The starting design was an antibody Fv sitting against a short helix of Ferredoxin VI from Caulobacteraceae and the loop that follows it. Every structure and binding effect here was computed, and none was measured.

Target sequence: MPAVTFIQTDGTRQIVRIQAGASLMEAAVRAGVPGIEAKCRGGCACVTCHVYIEPHWRSELGAPSAMEESMLDFTAAVDARSRLSCQVRVTRACHGLIVQVPAEQRVLGL

Starting design: VH: QVQLKQSGPGLVQPSQSLSITCTVSGFSLTLFNVHWVRQSPGKGLEWLGVIYAIGIAEYNTPFTSRLSINKDNSKSQVFFKMNSLQSNDTAIYYCARNEFGSPRTLGYWGQGTLVTVSA VL: DILLTQSPVILSVSPGERVSFSCRASQSIGTNLHWYQQRTNGSPRLLIKYATESVSGIPSRFSGSGSGTDFTLSINSVESEDIADYYCQQRGNGLMTFGAGTKLELK

Predicted complex (target, then binder):
Amino acid sequence: MPAVTFIQTDGTRQIVRIQAGASLMEAAVRAGVPGIEAKCRGGCACVTCHVYIEPHWRSELGAPSAMEESMLDFTAAVDARSRLSCQVRVTRACHGLIVQVPAEQRVLGL
Amino acid sequence: QVQLKQSGPGLVQPSQSLSITCTVSGFSLTLFNVHWVRQSPGKGLEWLGVIYAIGIAEYNTPFTSRLSINKDNSKSQVFFKMNSLQSNDTAIYYCARNEFGSPRTLGYWGQGTLVTVSA
Amino acid sequence: DILLTQSPVILSVSPGERVSFSCRASQSIGTNLHWYQQRTNGSPRLLIKYATESVSGIPSRFSGSGSGTDFTLSINSVESEDIADYYCQQRGNGLMTFGAGTKLELK
């Protein structure tokens, strides 16, 4: 099973082994990774699953879809590394993936 | 090819409303956000707001009370409406879409709509 | 709001010279800084994204550097077609803002 490392803003690291084919968000939530939530159940509507992944991983993870890109514009603290973890599927080739967790997530208000 | 085409220039009387239609092609409004930016001699480039793919609009703080952005996905049209125009609202108004893979950039721009508010 | 301050207001150079444009942010924005060119009577054109990243279709003589609060756009050998206004832009922490621009002209 591919191993993925989640890194918090304080440098805390958590190694999570993920079933190939699972979404990165589902695995992070099951493992209790702080700062990643599934409030929209992967629907790209609430953007609580924002993470940073180095762009060179796009050959393994695929590029963001048009919908993911549009919802990333709605998220807090977006940069060139930004992804929505609910839209990232893990394959065996993703072993050693480093995922940085942002300090905050934008939450859709009432 | 991605294109944004804006309705033509306008002469607006003081305190009246401005309406601009941005018609898009080469992409779907259900998948991409559309931003509005104006350019004036006194203030340069000013971001006015955005309509998100999901239909939520967000406005720059000074314009919240008088700006409305809406869209019709099936017609590929974004509607910009601003009320209570004054002479300092004279500007070129643009609609724009993000660069592919770069959500906070503006890679595709309309041709601009010159709006003159008469004195 | 994050203020972007561009300097100088005007750059006058000869063809073939190297030129640099400065943009300073009022607070750290990481690499969330983008550069645009606008020729007379034209719409803005994205040149550099995320401080340093190239944009498809942009000549390689354009490059960007910097992070945090200090950012630079460079043209390593100015051509006559580069006569334009240059703007920086950010949207790192909410509202989108632009610098006031730097005009590039030939001597």
């Amino acid at each position: 099973m591919p191993a993925v490392t989640f890194i918090q803003t304080d440098g805390t690291r958590q190694i999570v082994r993920i079933q190939a084919g699972a979404s990165l968000m589902e695995a992070a939530v099951r493992a209790g990774v702080p700062g990643i939530e599934a409030k929209c159940r992967g629907g790209c509507a609430c953007v609580t699953c924002h993470v940073y992944i180095e762009p060179h991983w796009r050959s393994e993870l695929g590029a963001p879809s048009a919908m993911e890109e549009s919802m990333l514009d709605f998220t807090a603290a977006v940069d060139a590394r930004s992804r929505l973890s609910c839209q990232v599927r893990v394959t065996r080739a993703c072993h050693g993936l480093i995922v940085q967790v942002p300090a905050e997530q934008r939450v859709l208000g009432l | 090819q991605v294109q944004l085409k804006q309705s033509g220039p306008g002469l607006v009387q003081p305190s009246q409303s401005l309406s601009i239609t941005c018609t898009v092609s080469g992409f779907s409004l259900t998948l991409f956000n559309v931003h509005w930016v104006r350019q004036s001699p006194g203030k340069g480039l000013e971001w006015l707001g955005v309509i998100y793919a999901i239909g939520i609009a967000e406005y720059n703080t000074p314009f919240t009370s008088r700006l409305s952005i809406n869209k019709d996905n099936s017609k590929s049209q974004v509607f910009f409406k601003m009320n209570s125009l004054q002479s300092n609202d004279t500007a070129i108004y643009y609609c724009a879409r993000n660069e592919f893979g770069s959500p906070r950039t503006l890679g595709y721009w309309g041709q601009g709509t010159l709006v003159t508010v008469s004195a | 709001d994050i203020l972007l301050t561009q300097s100088p207001v005007i750059l006058s150079v000869s063809p073939g010279e190297r030129v640099s444009f400065s943009c300073r942010a009022s607070q750290s924005i990481g690499t969330n800084l983008h550069w645009y060119q606008q020729r007379t009577n034209g719409s803005p054109r994205l040149l550099i994204k995320y401080a340093t990243e190239s944009v498809s279709g942009i000549p390689s003589r354009f490059s960007g550097s910097g992070s945090g609060t200090d950012f630079t756009l460079s043209i390593n050998s100015v051509e006559s077609e580069d006569i334009a206004d240059y703007y920086c832009q950010q949207r790192g922490n909410g509202l989108m803002t632009f610098g006031a621009g730097t005009k590039l002209e030939l001597k």

H: and L: mark the binder's heavy and light chains, each numbered sequentially, and unprefixed residues are the target's. D73 lay at the centre, hydrogen-bonded to H:N33 and H:H35 and salt-bridged to H:R104 and L:R91. H:Y52 and H:I54 covered F74 and M71, while H:E58 paired with R106. CDR-H3 ran past E69, and the light chain met V78 to A80.

## Step 1: L:91 and L:92

As a result of R to D at position L:91 and G to H at position L:92, predicted affinity decreased. L:R91 had held both the side chain and backbone of D73, whereas L:G92 only grazed A77. The variant could not be placed reliably. An acid beside D73 probably repelled it, though neither edit was tested alone.

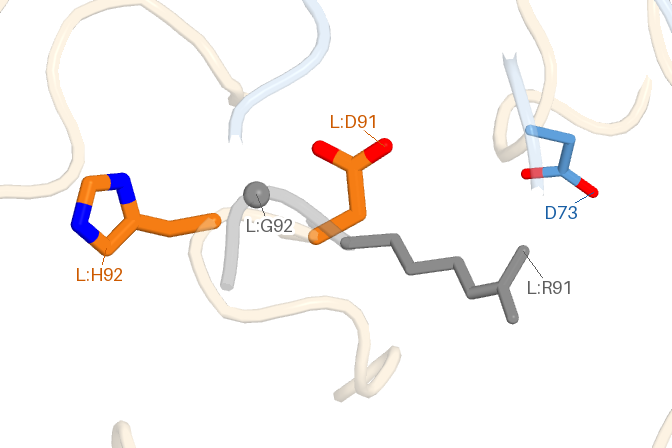
R to D at L:91 and G to H at L:92 near D73, overlaid on the earlier pose, with old side chains gray, new ones orange and target residues blue. Throughout, dashed lines are the polar contacts of just the one model drawn; the description keeps to bonds found in a majority of the models.

## Step 2: H:52

Predicted affinity for the variant with Y to L at position H:52 went down. The tyrosine had rested against D73 and F74, and no dependable pose emerged without it. Leucine may lack the broad, flat surface that suits this patch.

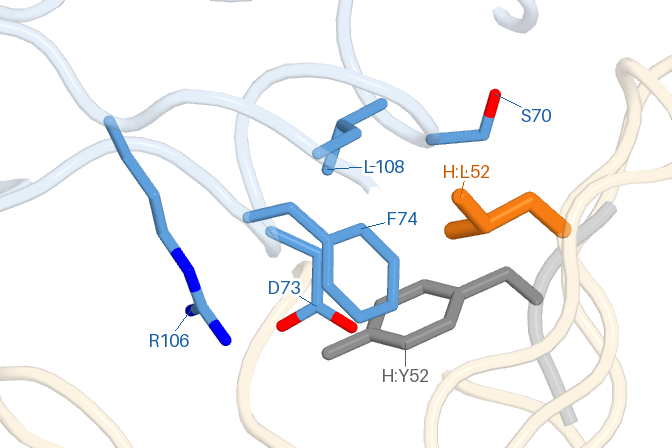
Y to L at H:52, near S70, D73 and F74.

## Step 3: H:33 and H:104

Changing N to A at position H:33 and R to T at position H:104 decreased the binder's predicted affinity. H:N33 had hydrogen-bonded to S70 and D73, and H:R104 had engaged D73, T75 and V78. Removing two partners of D73 together may have been too much, but the uncertain pose could not separate their effects.

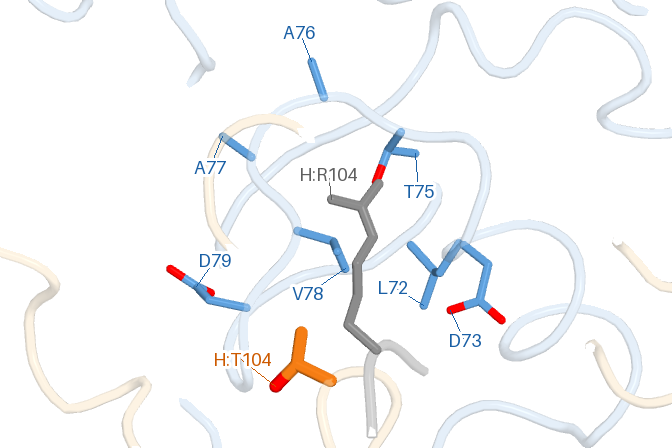
R to T at H:104, near D73, T75 and V78.

## Step 4: H:104

With Y replacing R at position H:104, the variant was predicted to underperform the working design, still the starting Fv. Tyrosine cannot form arginine's salt bridge to D73, and its rigid ring may have fitted poorly. Without a trustworthy pose, the cause stayed open.

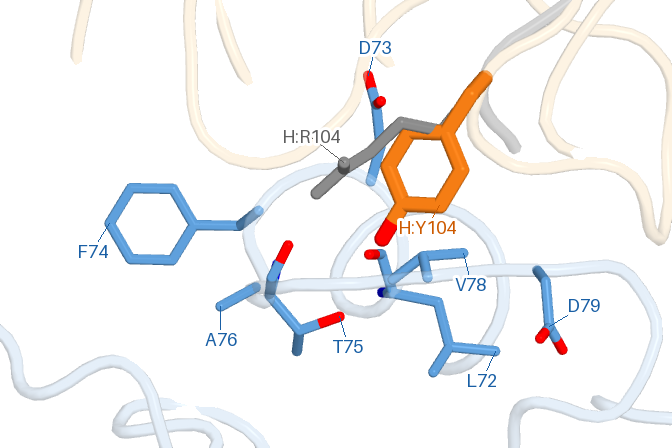
R to Y at H:104, overlaid on the earlier pose near D73, T75 and V78.

## Step 5: H:98

As a result of N to R at position H:98, predicted affinity increased greatly. Asparagine had hardly reached E69. Arginine lay along it, formed a salt bridge with it, and hydrogen-bonded to S70 and the A66 backbone. Its length and charge apparently suited an acid that had lacked a positive partner. The edit was kept.

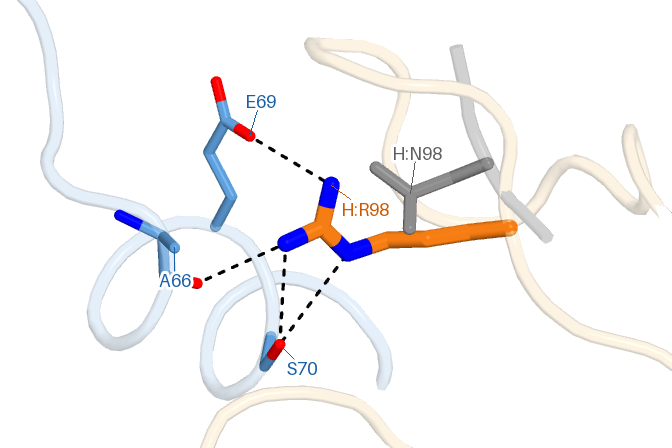
N to R at H:98, near A66, E69 and S70.

## Step 6: H:100 and L:30

Predicted affinity for the variant with F to R at position H:100 and G to S at position L:30 went up. H:F100 had no stable contact by then, while H:R100 salt-bridged E69, leaned on A66 and hydrogen-bonded to the P64 backbone. L:30 made no lasting contact in either form, so the arginine was the likelier cause, though not isolated. Both edits were carried forward.

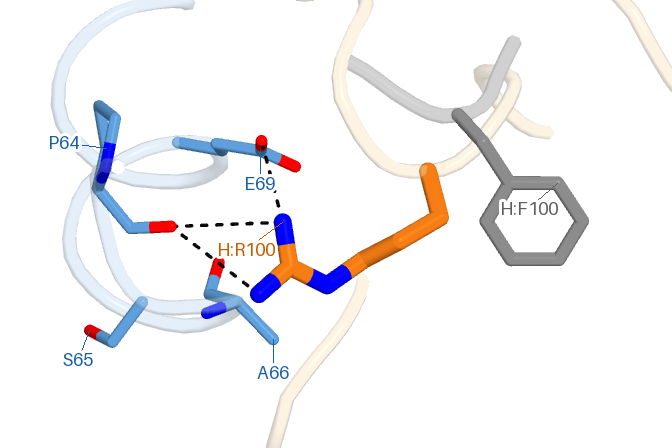
F to R at H:100, near P64, A66 and E69.

## Step 7: H:102

Changing S to Y at position H:102 did not appreciably alter predicted affinity. Serine had only brushed E69 and tyrosine found no steady partner, suggesting this side chain contributed little. Serine stayed.

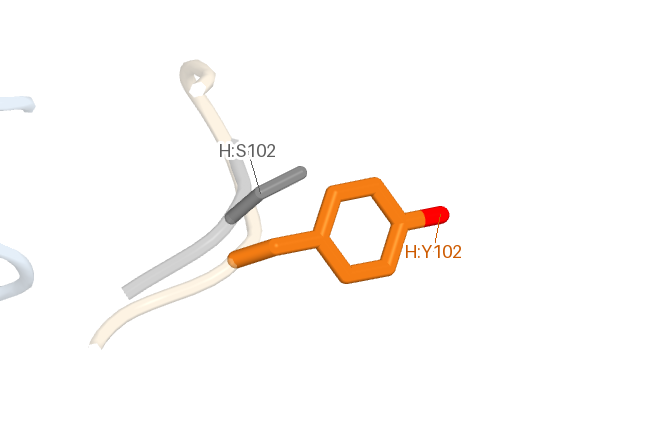
S to Y at H:102, with no target residue close enough to draw.

## Step 8: H:31 and H:100

The pair L to K at position H:31 and R to E at position H:100 underperformed the working design in the predictions. H:K31 kept the backbone hydrogen bond to S70 but lost leucine's packing against M67. H:E100 gave up the arginine's contacts and put a negative charge near E69. Either edit could have hurt.

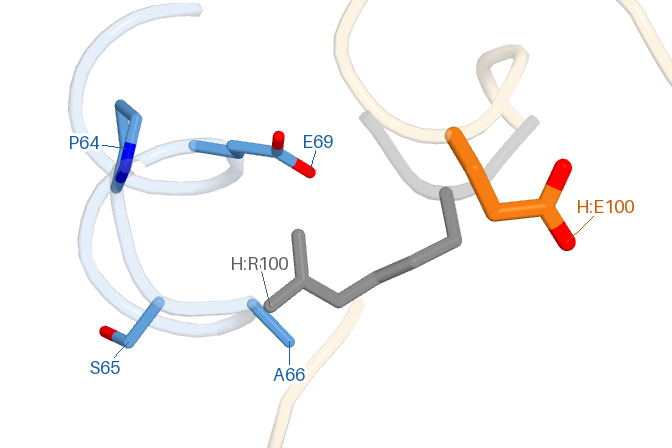
R to E at H:100, near P64, A66 and E69.

## Step 9: H:101 and H:102

As a result of G to T at position H:101 and S to A at position H:102, computed affinity decreased. The backbone hydrogen bond from H:101 to E69 disappeared, as did the H:R98 salt bridge and the bond from H:R100 to P64. The pair may have shifted the loop, disturbing its neighbours.

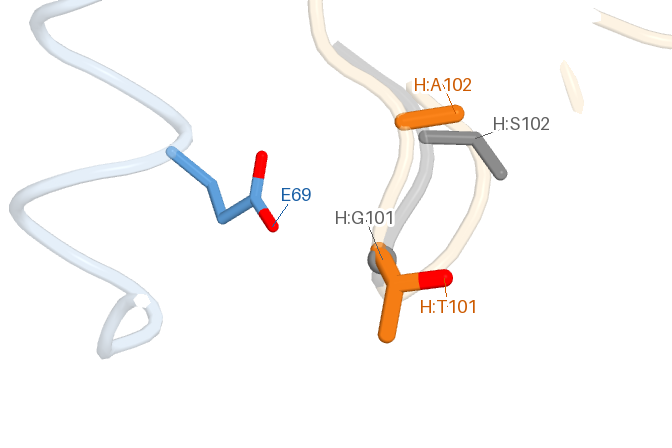
G to T at H:101 and S to A at H:102, near E69.

## Step 10: H:101 and H:104

With G to Y at position H:101 and R to I at position H:104, predicted affinity stayed about the same. H:Y101 retained the backbone bond to E69 and reached A63, so that bond did not require glycine. H:I104 lost arginine's polar contacts but still lay against D73 and V78. Gains and losses may have cancelled, and neither edit was kept.

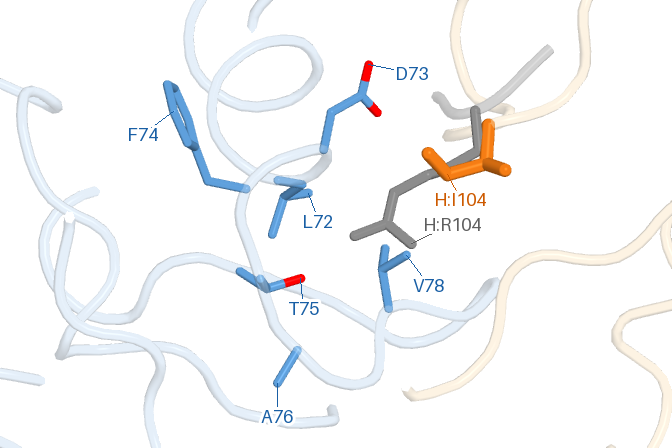
R to I at H:104, near D73 and V78.

## Step 11: L:94

Changing G to F at position L:94 left the binder's expected affinity essentially unaltered. Neither residue touched the target consistently, so the added ring presumably had nothing to bury against. Glycine remained.

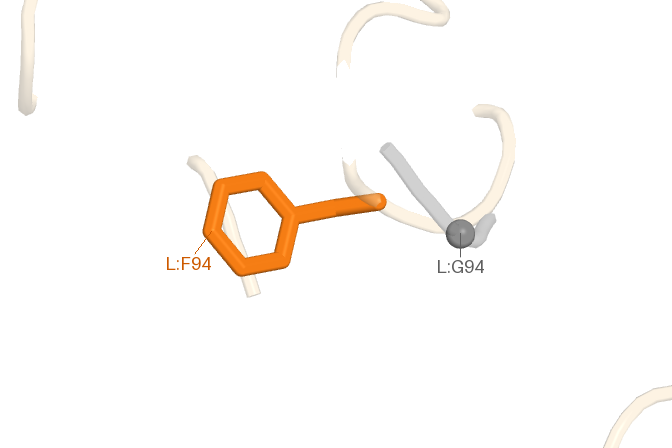
G to F at L:94, with no target residue close enough to draw.

## Step 12: L:93

The edit N to T at position L:93 was predicted to roughly match the working design. Asparagine had skimmed A76 and A77, and threonine skimmed only A77, so little changed at this edge. The edit was dropped.

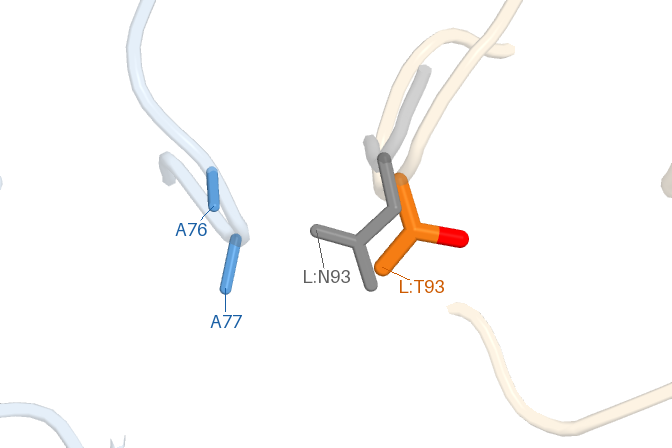
N to T at L:93, near A76 and A77.

## Step 13: H:52

As a result of Y to D at position H:52, predicted affinity decreased. Aspartate still touched F74 and gained a salt bridge to R41, but H:I54 came off M71. Together with the leucine result, this suggested that the aromatic ring was worth more than a new charge pair.

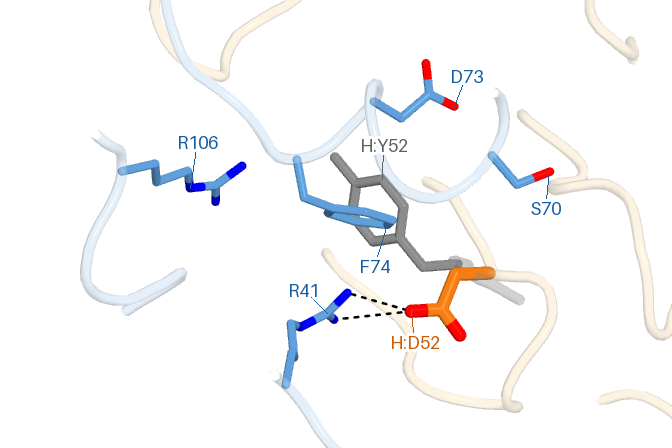
Y to D at H:52, near R41, D73 and F74.

## Step 14: H:103

Predicted affinity for the variant with P to I at position H:103 went up. In the working design, proline had rested on E69. Isoleucine instead nestled against L72, D73 and V78, where its branched side chain probably buried more nonpolar surface. The edit was adopted.

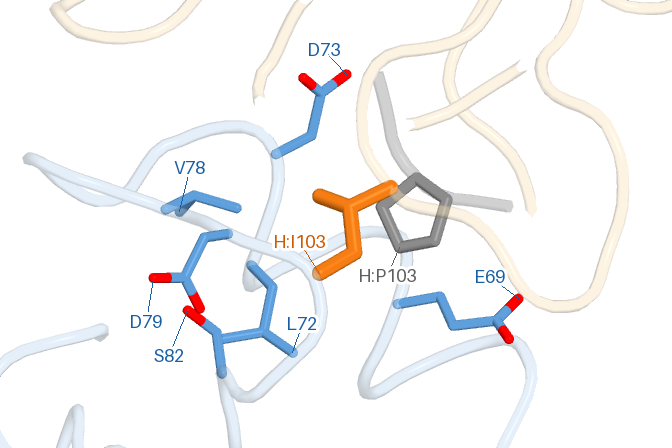
P to I at H:103, near E69, L72, D73 and V78.

## Step 15: H:104

Changing R to T at position H:104 increased the binder's predicted affinity. Threonine scarcely touched D73 and V78, giving up a salt bridge and backbone hydrogen bonds. However, arginine had also sat near the positive R106, and relieving that repulsion may have outweighed the losses. The edit was kept. Its poor showing in step 3 could reflect the accompanying loss of H:N33 or the earlier CDR-H3.

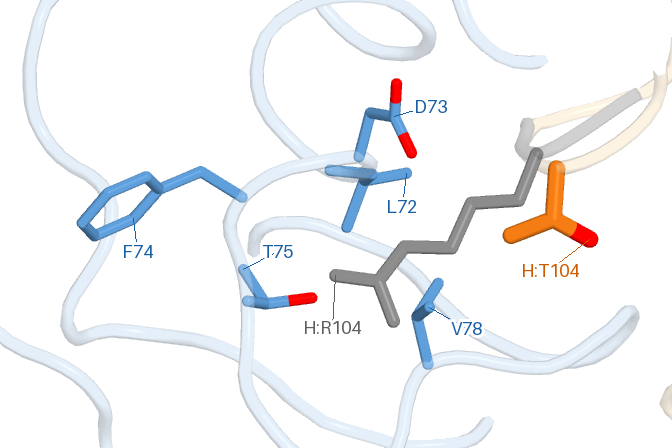
R to T at H:104, near D73, T75 and V78.

## Step 16: H:35

The edit H to F at position H:35 was predicted to fall short of the working design. Histidine's hydrogen bond to D73 became simple packing, and H:I103 lost its contact with D73. A nonpolar ring was probably a poor neighbour for the carboxylate.

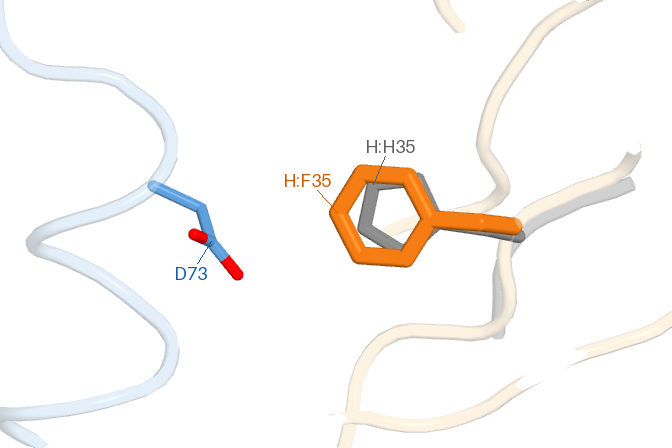
H to F at H:35, near D73.

## Step 17: H:33

As a result of N to Y at position H:33, predicted affinity decreased sharply. The compact asparagine had linked the S70 backbone and D73 through hydrogen bonds. Tyrosine yielded no reliable pose, plausibly because it was too large to do the same.

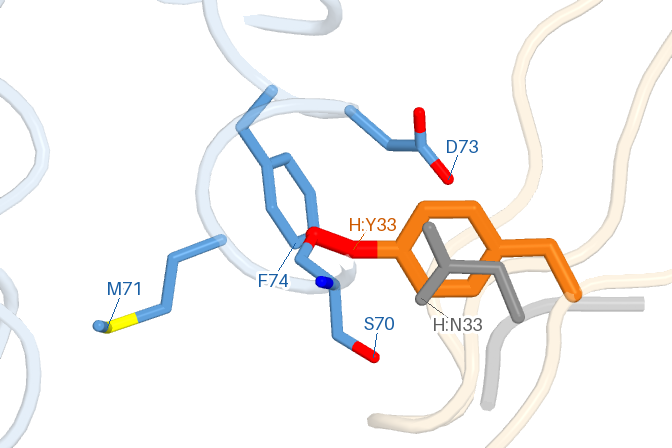
N to Y at H:33, near S70 and D73.

## Step 18: H:100 and L:32

With R to I at position H:100 and N to H at position L:32, predicted affinity went down. H:I100 lost the E69 salt bridge and the P64 hydrogen bond. L:H32 stayed against D79 but bonded to the backbone of A80 instead of V78. Losing arginine was the likelier cost, consistent with steps 6 and 8, though all three involved paired edits.

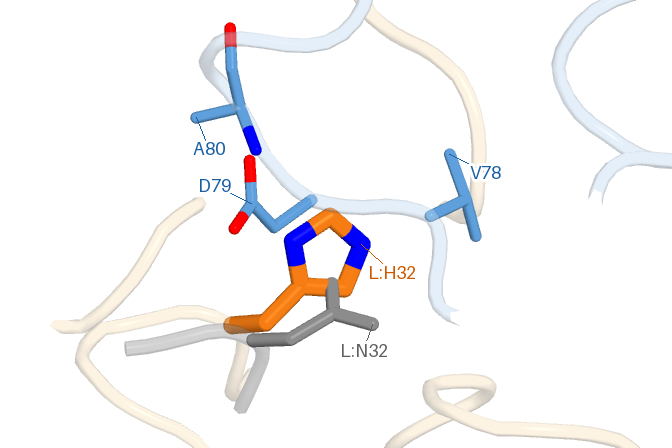
N to H at L:32, near V78, D79 and A80.

## What the predictions favored

The best design was the one from step 15, carrying H:R98, H:R100, H:I103, H:T104 and L:S30. It was predicted to bind far better than the start, with a confidently modelled interface.

Final design: VH: QVQLKQSGPGLVQPSQSLSITCTVSGFSLTLFNVHWVRQSPGKGLEWLGVIYAIGIAEYNTPFTSRLSINKDNSKSQVFFKMNSLQSNDTAIYYCARRERGSITTLGYWGQGTLVTVSA VL: DILLTQSPVILSVSPGERVSFSCRASQSISTNLHWYQQRTNGSPRLLIKYATESVSGIPSRFSGSGSGTDFTLSINSVESEDIADYYCQQRGNGLMTFGAGTKLELK

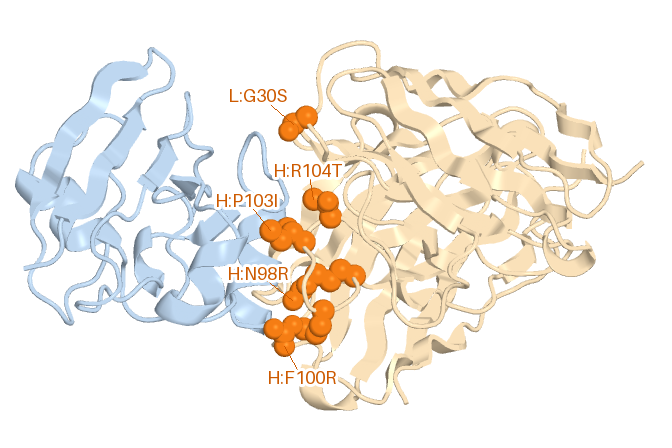
The final complex, with the target pale blue, the binder pale orange and side chains that differ from the start as orange spheres.

The predictions favored long, positive side chains around E69, clearly at H:98 and probably at H:100, with the H:101 backbone bond intact. Around D73 they favored compact hydrogen-bond donors at H:33 and H:35, and probably arginine at L:91. The nonpolar patches suited an aromatic ring at H:52 against F74 and a branched aliphatic at H:103 against L72 and V78. Once the rest of CDR-H3 was in place, a small neutral residue did better than arginine at H:104.

They argued against acids facing E69 or D73, larger rings at H:33 or H:35, and tyrosine at H:104. Single edits at the peripheral H:102, L:93 and L:94 offered no predicted gain.